Fitting a nanobody to a PqqD family protein

The only cysteine in this target, a PqqD family protein from Sphingomonadales, sits in a helix at the site we are exploring. The rest of the site combines helices, strands and loops, with aliphatic and aromatic side chains interspersed among polar and charged ones. The binder is a nanobody (VHH) of 113 residues.

The target sequence, which may be one domain of the protein: MKQIANDRKITKSGNHVETLVDDEIVLMHIDSGKFFSLSETSRRMWELLGEHDTLPSLVDAMAAEYEVKRGQCEAELTSVLLDLQERTLVTVS

The starting nanobody: QVQLVESGGGLVQPGRSLRLSCAASGYIEIMNSKAWYRQAPGKQRELVASIASFGSPKYADSVKGRFTISRDNGKNTVYLQMNSLKPEDTAVYYCNVNRGRYWGQGTQVTVSS

Computed backbone of the complex, before any changes:
């Protein structure tokens, strides 16, 4: 099972252009031209990445805003962040 | 824009299984809520199963223990595994994304003895 070490920095890659369409953030990945839609919880996670650059900090912030057990929040955020890393929308350094 | 296409419906005998798929095209959706609804002739559309961000799957009492909702974010797809099918499960099944914002056209499931 892939994990993200607690001391790694998670940042938006800059390989994208983003815009707001209705209540969704739409990302276009520059190199591939693919579009991604962030709404509901994923939109909020993306907004919080500007302020929280480690997994524990992001988990704390999300768990404070949503009625969710911390362990579940960490597991779901880890999965999403690894997917975004594979798609080169975030970097983990 | 998101377009949803359901597949996997059909005519089956009671006690058999079907697996419904709902493929999304257009934008790749990250971590959005997903649901399956069904509508039998002359009845209102009812929630069958849902899975939200940060939530456990939820099921209608009539399908609990028999149906399982799951998702594959890498394929932008949501599934409904339907086991031990009964005639009362006969309906058009619709997938729904983003709390009612996007709907598929539906797939017919008929369970006939």
């Amino acid at each position: 099972m892939k994990q993200i070490a607690n001391d790694r920095k998670i940042t938006k890659s800059g390989n994208h252009v983003e815009t707001l369409v209705d209540d969704e953030i739409v990302l276009m990945h520059i190199d591939s031209g693919k579009f991604f839609s962030l709404s509901e919880t994923s939109r909020r996670m993306w907004e919080l990445l500007g302020e929280h650059d480690t997994l524990p900090s992001l988990v704390d912030a999300m768990a404070a805003e949503y009625e969710v057990k911390r362990g579940q929040c960490e597991a779901e955020l880890t999965s999403v962040l690894l997917d975004l890393q594979e798609r080169t929308l975030v970097t983990v350094s | 824009q998101v377009q949803l296409v359901e597949s996997g419906g059909g005519l089956v005998q009671p006690g058999r299984s079907l697996r419904l798929s709902c493929a999304a095209s257009g934008y790749i959706e990250i971590m959005n809520s997903k649901a399956w609804y069904r509508q039998a002739p002359g009845k209102q559309r009812e929630l069958v199963a849902s899975i939200a961000s940060f939530g456990s799957p939820k099921y209608a009492d009539s399908v609990k223990g028999r149906f399982t909702i799951s998702r594959d974010n890498g394929k932008n797809t949501v599934y409904l595994q339907m086991n031990s099918l009964k005639p009362e499960d006969t309906a058009v099944y619709y997938c729904n994304v983003n709390r009612g914002r996007y709907w598929g056209q539906g797939t017919q499931v008929t369970v006939s003895s």

Every structure and outcome here is a computed prediction, and none comes from an experiment. Residues are numbered sequentially along each chain, without an antibody numbering scheme. Each trial makes a change to the reference, meaning the best design so far, and is compared with it. The first reference is the starting nanobody, which cannot be placed on the target with confidence.

1. The change p.Gly55Arg, in the binder's CDR2 loop, leaves predicted binding about the same. A long, positive side chain replaces none at all, but neither version has a dependable position on the target, so there are no contacts to compare. Gly55 stays.

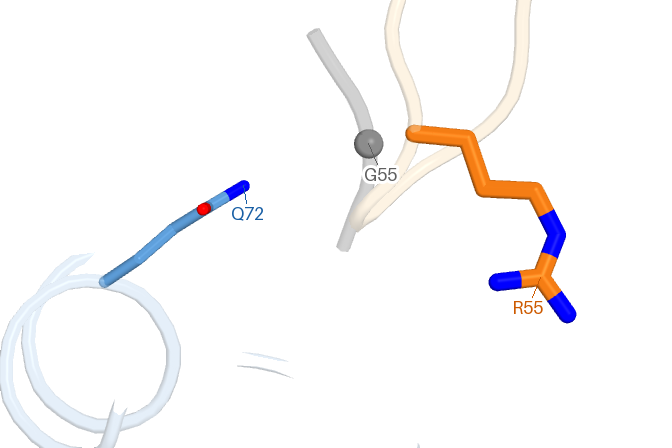
The p.Gly55Arg change with target Gln72, showing the old residue in gray, the new side chain in orange and the target in blue. Throughout, dashed lines are the polar contacts of just the one model drawn; a bond that most other predictions lack is treated as absent in the text.

2. With p.Phe54Met, also in CDR2, the nanobody is predicted to bind more weakly. A flat, rigid ring gives way to a flexible hydrophobic chain. The placement is uncertain both before and after, so contacts cannot explain the drop, and Phe54 is kept.

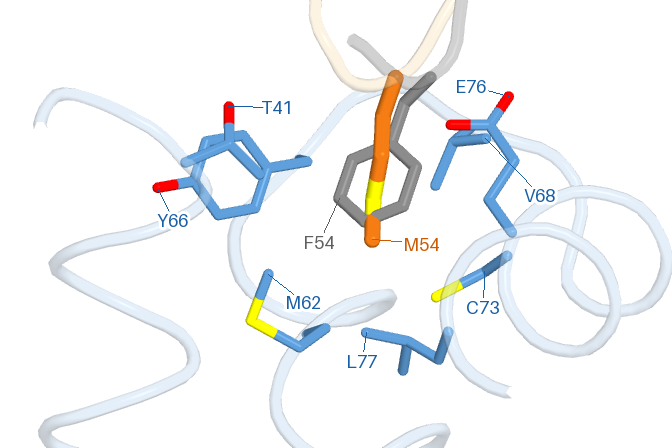
Position 54 in p.Phe54Met, with target Thr41, Met62, Tyr66, Val68, Cys73, Glu76 and Leu77.

3. In CDR1, p.Glu29Phe is predicted to boost binding by a large margin. The nanobody now settles into a confident position, with Phe29 resting against Ser37 on a target strand. One contact seems too little for such a gain. Perhaps removing a negative charge helps at a site with several acidic residues, or the ring steadies the loop. This design becomes the reference.

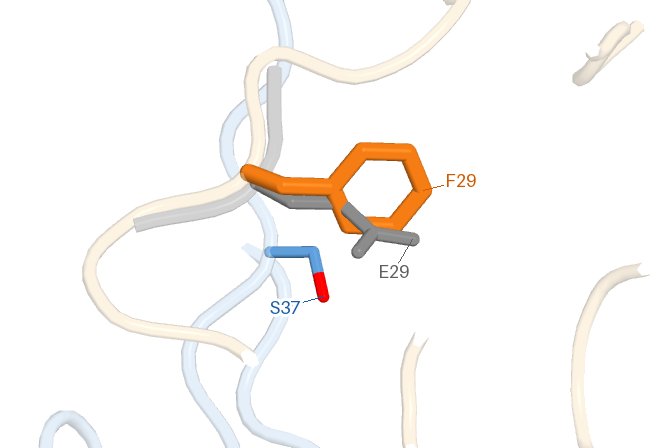
The p.Glu29Phe change beside target Ser37.

4. Next door, p.Ile30Val is inferior by the score. Both side chains lie against target Phe36, Ser42 and Leu84, and both backbones hydrogen-bond to Ser37 and Ser42. The variant even adds a salt bridge from binder Arg71 to target Glu76. Valine is one carbon shorter and may fill this largely hydrophobic spot less snugly, so Ile30 remains.

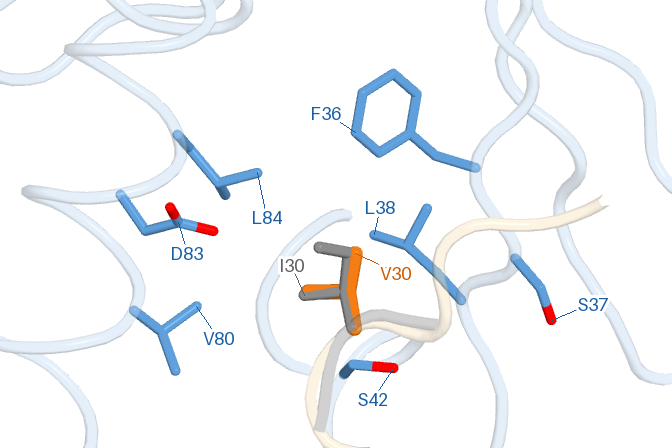
The p.Ile30Val change among target Phe36, Ser37, Leu38, Ser42, Val80, Asp83 and Leu84.

5. In CDR2, p.Phe54Tyr is predicted to diminish binding. Phe54 nestles among target Thr41, Met62, Tyr66, Val68, Cys73, Glu76 and Leu77, and its backbone hydrogen-bonds to Glu76. Tyrosine gains a hydrogen bond to the Cys73 backbone, but of those neighbors it keeps only Val68, Cys73 and Glu76. The pocket appears to have little room for an added hydroxyl. The reference is unchanged.

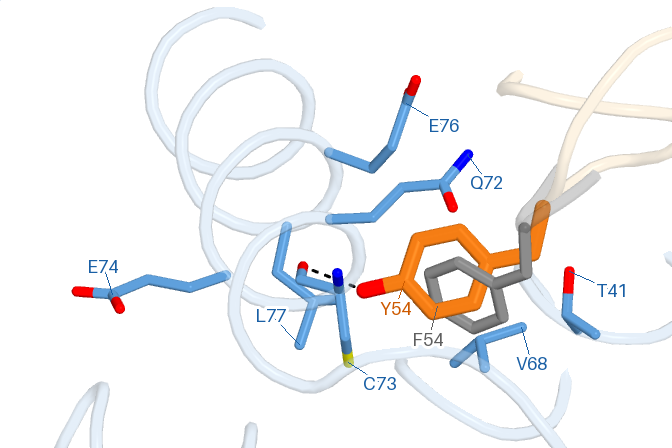
The p.Phe54Tyr change with target Thr41, Val68, Gln72, Cys73, Glu74, Glu76 and Leu77.

6. With p.Ser53Met in CDR2, the design is predicted to bind far more tightly. Serine touches only target Thr41, while methionine reaches Ser42 as well. Meanwhile binder Ile30 and Met31 give up side-chain contact with Ser42, and Ile30 and Asn32 meet target Leu38. A longer, nonpolar side chain probably fills space along the helix and lets CDR1 reseat. The new reference carries both Phe29 and Met53.

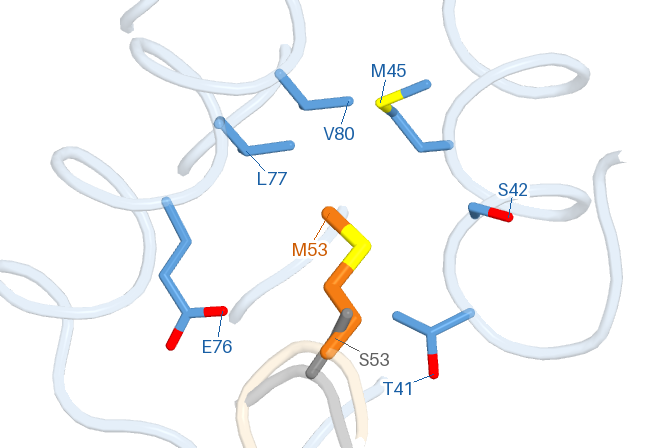
The p.Ser53Met change near target Thr41, Ser42, Met45, Glu76, Leu77 and Val80.

7. At the start of CDR1, p.Gly26Leu is far inferior by the score. Glycine and leucine both merely graze target Phe35, so the contacts offer no explanation. One possibility is that a bulky hydrophobic group, with nowhere to bury itself, disturbs the loop. Gly26 is retained.

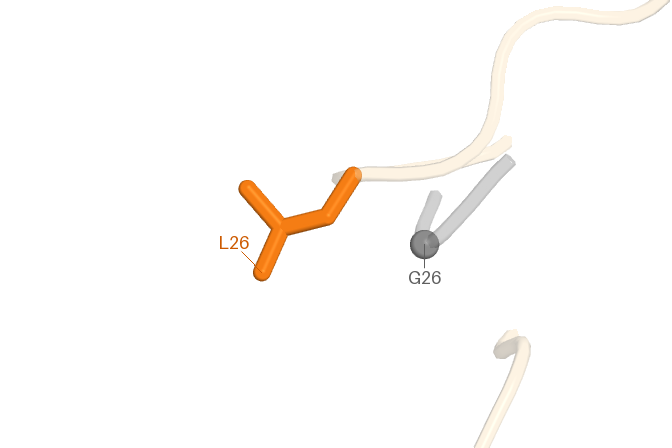
The p.Gly26Leu change, with no target residue close enough to draw.

8. The CDR2 change p.Met53Lys is predicted to diminish binding sharply. Lysine still touches target Thr41 and forms a salt bridge with Glu40, but it leaves Ser42. Binder Met31 picks up Thr41, while Asn32 loses target Leu38. The charged tip seems to draw the side chain out of the space methionine fills, and the salt bridge does not compensate. Met53 stays.

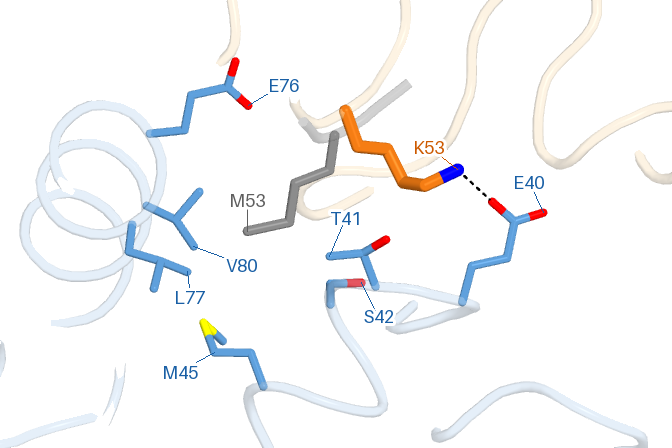
The p.Met53Lys change with target Glu40, Thr41, Ser42, Met45, Glu76, Leu77 and Val80.

9. At the same position, p.Met53Ala gives a design predicted to bind much more weakly. Alanine reaches only target Thr41. Binder Ile30 and Met31 return to Ser42 and Asn32 parts from Leu38, much as with serine here. Taken together, the variants suggest that position 53 needs both length and nonpolar character. The reference holds.

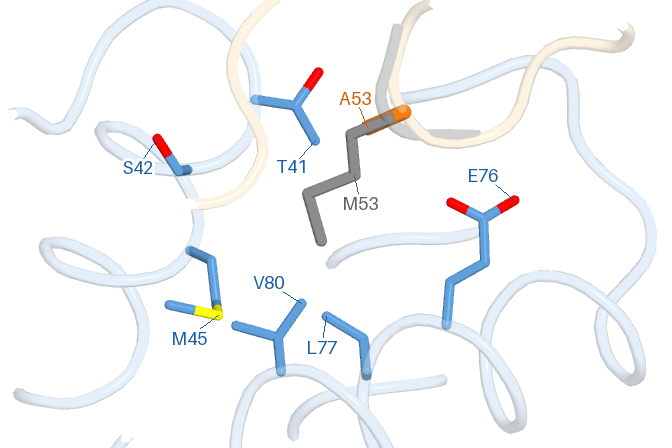
The p.Met53Ala change near target Thr41, Ser42, Met45, Glu76, Leu77 and Val80.

10. In CDR1, p.Tyr27Phe is about level with the reference by the score. Either ring lies across target Val26, Phe35 and Ser37, on the strand side of the site. The hydroxyl therefore seems to contribute little. With nothing gained, Tyr27 is carried forward.

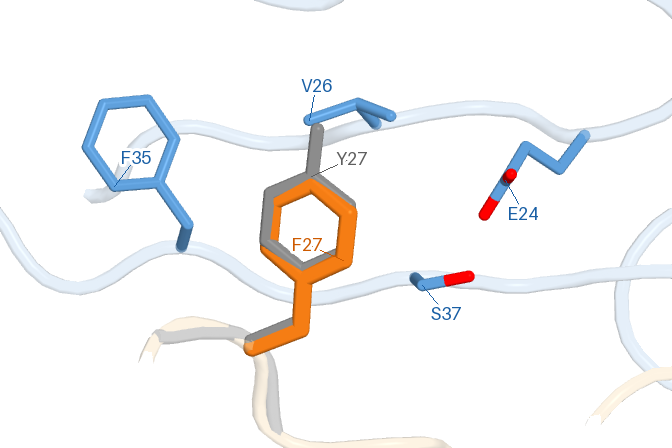
The p.Tyr27Phe change with target Glu24, Val26, Phe35 and Ser37.

11. The change p.Gly26Lys, in CDR1, makes little difference to predicted binding. Like glycine, lysine only brushes target Phe35, and binder Asn32 loses its contact with Leu38 at no evident cost. So glycine is not essential here. A flexible, charged side chain may simply point into water more comfortably than leucine does. The reference keeps Gly26.

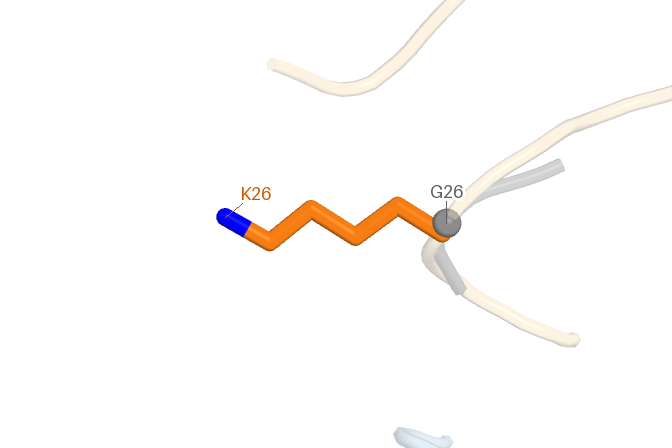
The p.Gly26Lys change, with no target residue within drawing range.

12. With p.Tyr27Leu in CDR1, the nanobody is predicted to bind far more weakly. Tyrosine covers target Val26, Phe35 and Ser37, whereas the leucine variant cannot be reliably positioned at all. Being hydrophobic is apparently not enough, and this surface may need a broad, flat ring. Tyr27 remains.

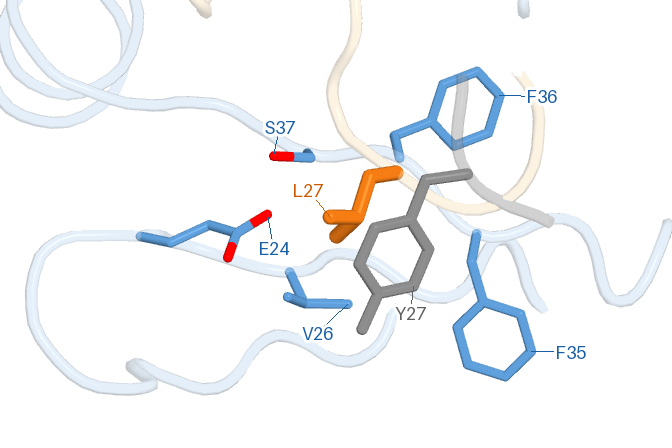
The p.Tyr27Leu variant laid onto the earlier design's pose, with target Glu24, Val26, Phe35, Phe36 and Ser37.

13. Further along CDR1, p.Met31Val is inferior by the score. Both residues touch Val80 on a target helix, so the contacts do not account for the loss. Valine is shorter and branches close to the backbone, which could loosen the fit or constrain the loop. Met31 is kept.

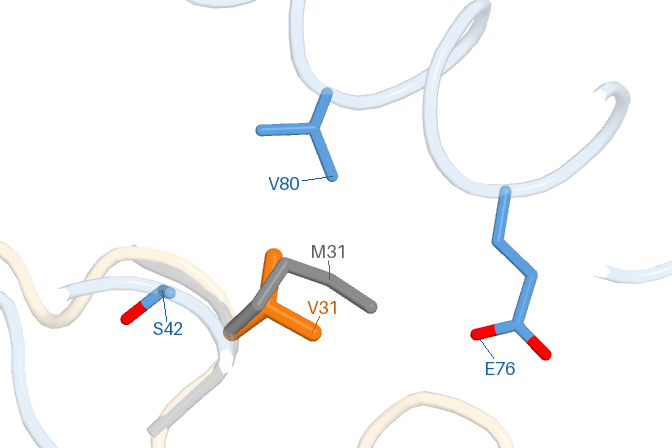
The p.Met31Val change beside target Ser42, Glu76 and Val80.

14. The CDR1 change p.Tyr27Asn is predicted to diminish binding greatly. The ring's contacts with target Val26, Phe35 and Ser37 give way to a backbone hydrogen bond with Phe35. Binder Ile28 loses its backbone pairing with Phe35 and Ser37 and its contact with Arg87. Binder Phe29 now meets Phe36 and Arg87, and Met31 meets Leu38. Without the ring, the loop seems to slip along the target strand. The reference stands.

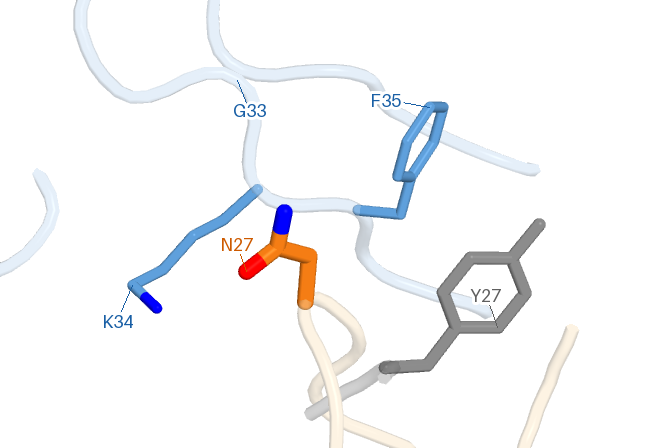
The p.Tyr27Asn change, with the old binder laid onto the new pose beside target Gly33, Lys34 and Phe35.

15. With p.Gly26Phe in CDR1, predicted binding is much weaker. The ring, like glycine, hardly reaches target Phe35. Binder Tyr27 loses Ser37, and Asn32 loses Leu38 while gaining a hydrogen bond to the Ser39 backbone. As with leucine, a bulky hydrophobic group may unsettle the loop without adding interface of its own. Gly26 stays.

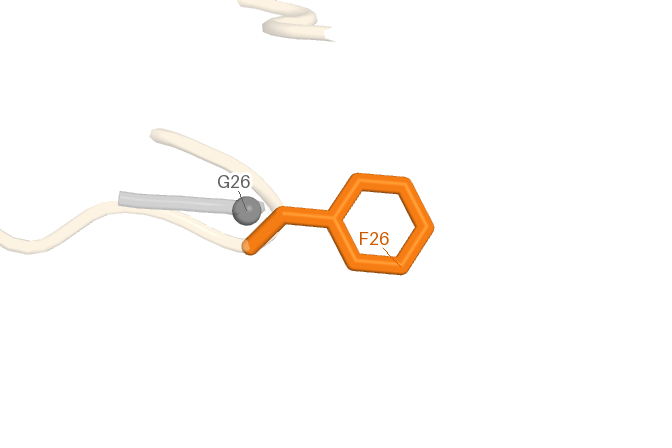
The p.Gly26Phe change, with no target residue near enough to show.

16. In CDR2, p.Phe54Pro is far inferior by the score. Proline keeps target Thr41, Tyr66 and Val68 but loses Met62, Cys73, Glu76 and Leu77, along with the backbone hydrogen bonds to Gln72 and Glu76. Binder Met53 shifts too, trading its packing against Thr41 and Ser42 for Glu76 and a backbone hydrogen bond to Thr41. Proline is probably too small for the pocket, and it has no backbone NH to donate. Phe54 is retained.

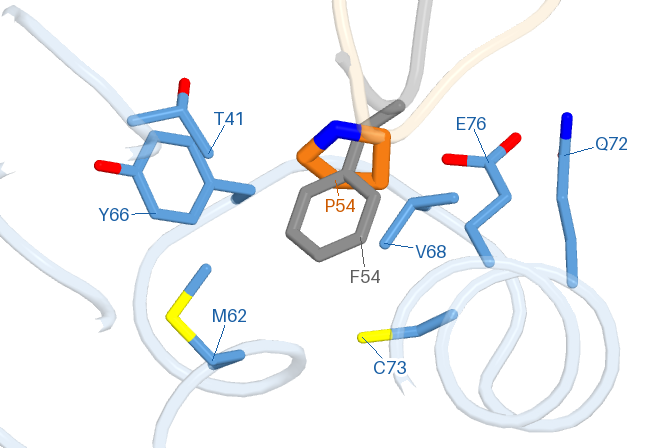
The p.Phe54Pro change among target Thr41, Met62, Tyr66, Val68, Gln72, Cys73 and Glu76.

17. The change p.Asn32Tyr, in CDR1, is predicted to diminish binding steeply. Asparagine hydrogen-bonds to target Ser37 and Ser39 and touches Leu38, while the tyrosine variant has no trustworthy placement. A large ring likely cannot fit where the small amide makes these close polar contacts. Asn32 remains.

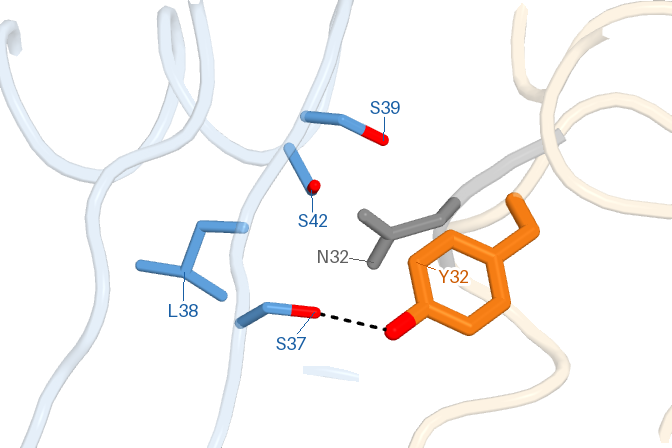
The p.Asn32Tyr change with target Ser37, Leu38, Ser39 and Ser42.

18. Applied to the reference that now includes Met53, p.Phe54Tyr is predicted to bind far more weakly. Phe54 occupies the pocket around target Cys73, but with tyrosine the model can no longer settle on a position for the nanobody. The loss is larger than in trial 5, perhaps because Met53 leaves less freedom to accommodate the hydroxyl. Phe54 is kept.

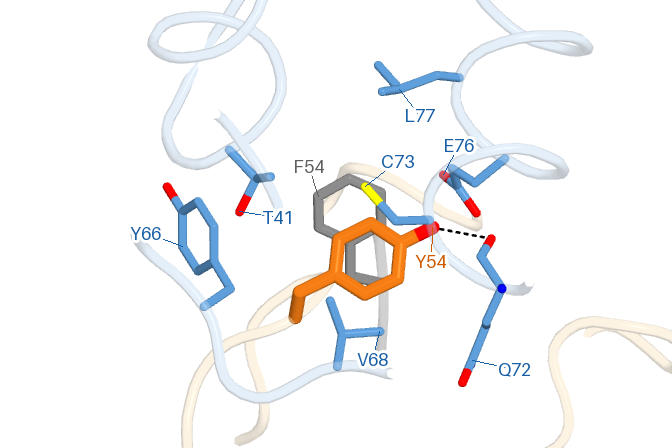
The p.Phe54Tyr change with target Thr41, Tyr66, Val68, Gln72, Cys73, Glu76 and Leu77.

The best design overall is the one from trial 6, carrying p.Glu29Phe and p.Ser53Met. It is predicted to bind far more tightly than the starting nanobody, and its modelled interface is confident.

The final sequence: QVQLVESGGGLVQPGRSLRLSCAASGYIFIMNSKAWYRQAPGKQRELVASIAMFGSPKYADSVKGRFTISRDNGKNTVYLQMNSLKPEDTAVYYCNVNRGRYWGQGTQVTVSS

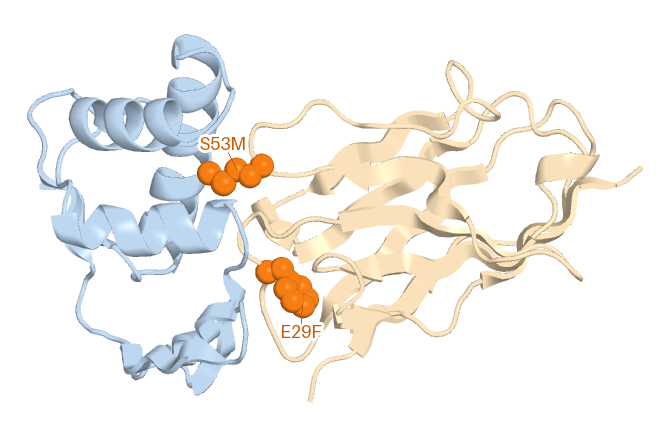
The whole final complex, with the target in pale blue, the binder in pale orange and the side chains that differ from the start as orange spheres.

So what does this target want? Along its strands, the predictions favor a CDR1 that pairs backbone to backbone, through binder Ile28 and Ile30, with target Phe35 and Ser37. They favor an aromatic ring at binder position 27, either tyrosine or phenylalanine, and phenylalanine over glutamate at 29. Isoleucine at 30 and methionine at 31 each do better than valine, and the small, polar Asn32 suits target Ser37 and Ser39.

Among the helices, the predictions favor a long, nonpolar side chain at binder position 53, against target Thr41 and Ser42, and phenylalanine at 54, in the pocket lined by Met62, Tyr66, Val68, Cys73 and Leu77. Polar contacts complete the modelled interface, though no trial tests them: binder Ser33 and Arg99 meet target Glu40, Asn98 meets Ser39, and Arg101 and Tyr102 meet Glu24.

The predictions argue against bulky hydrophobic residues at binder position 26, losing the ring at 27, a large ring at 32, a short or positively charged side chain at 53, and tyrosine, methionine or proline at 54. On this surface, they favor keeping the close nonpolar fit over trading it for a new salt bridge or hydrogen bond.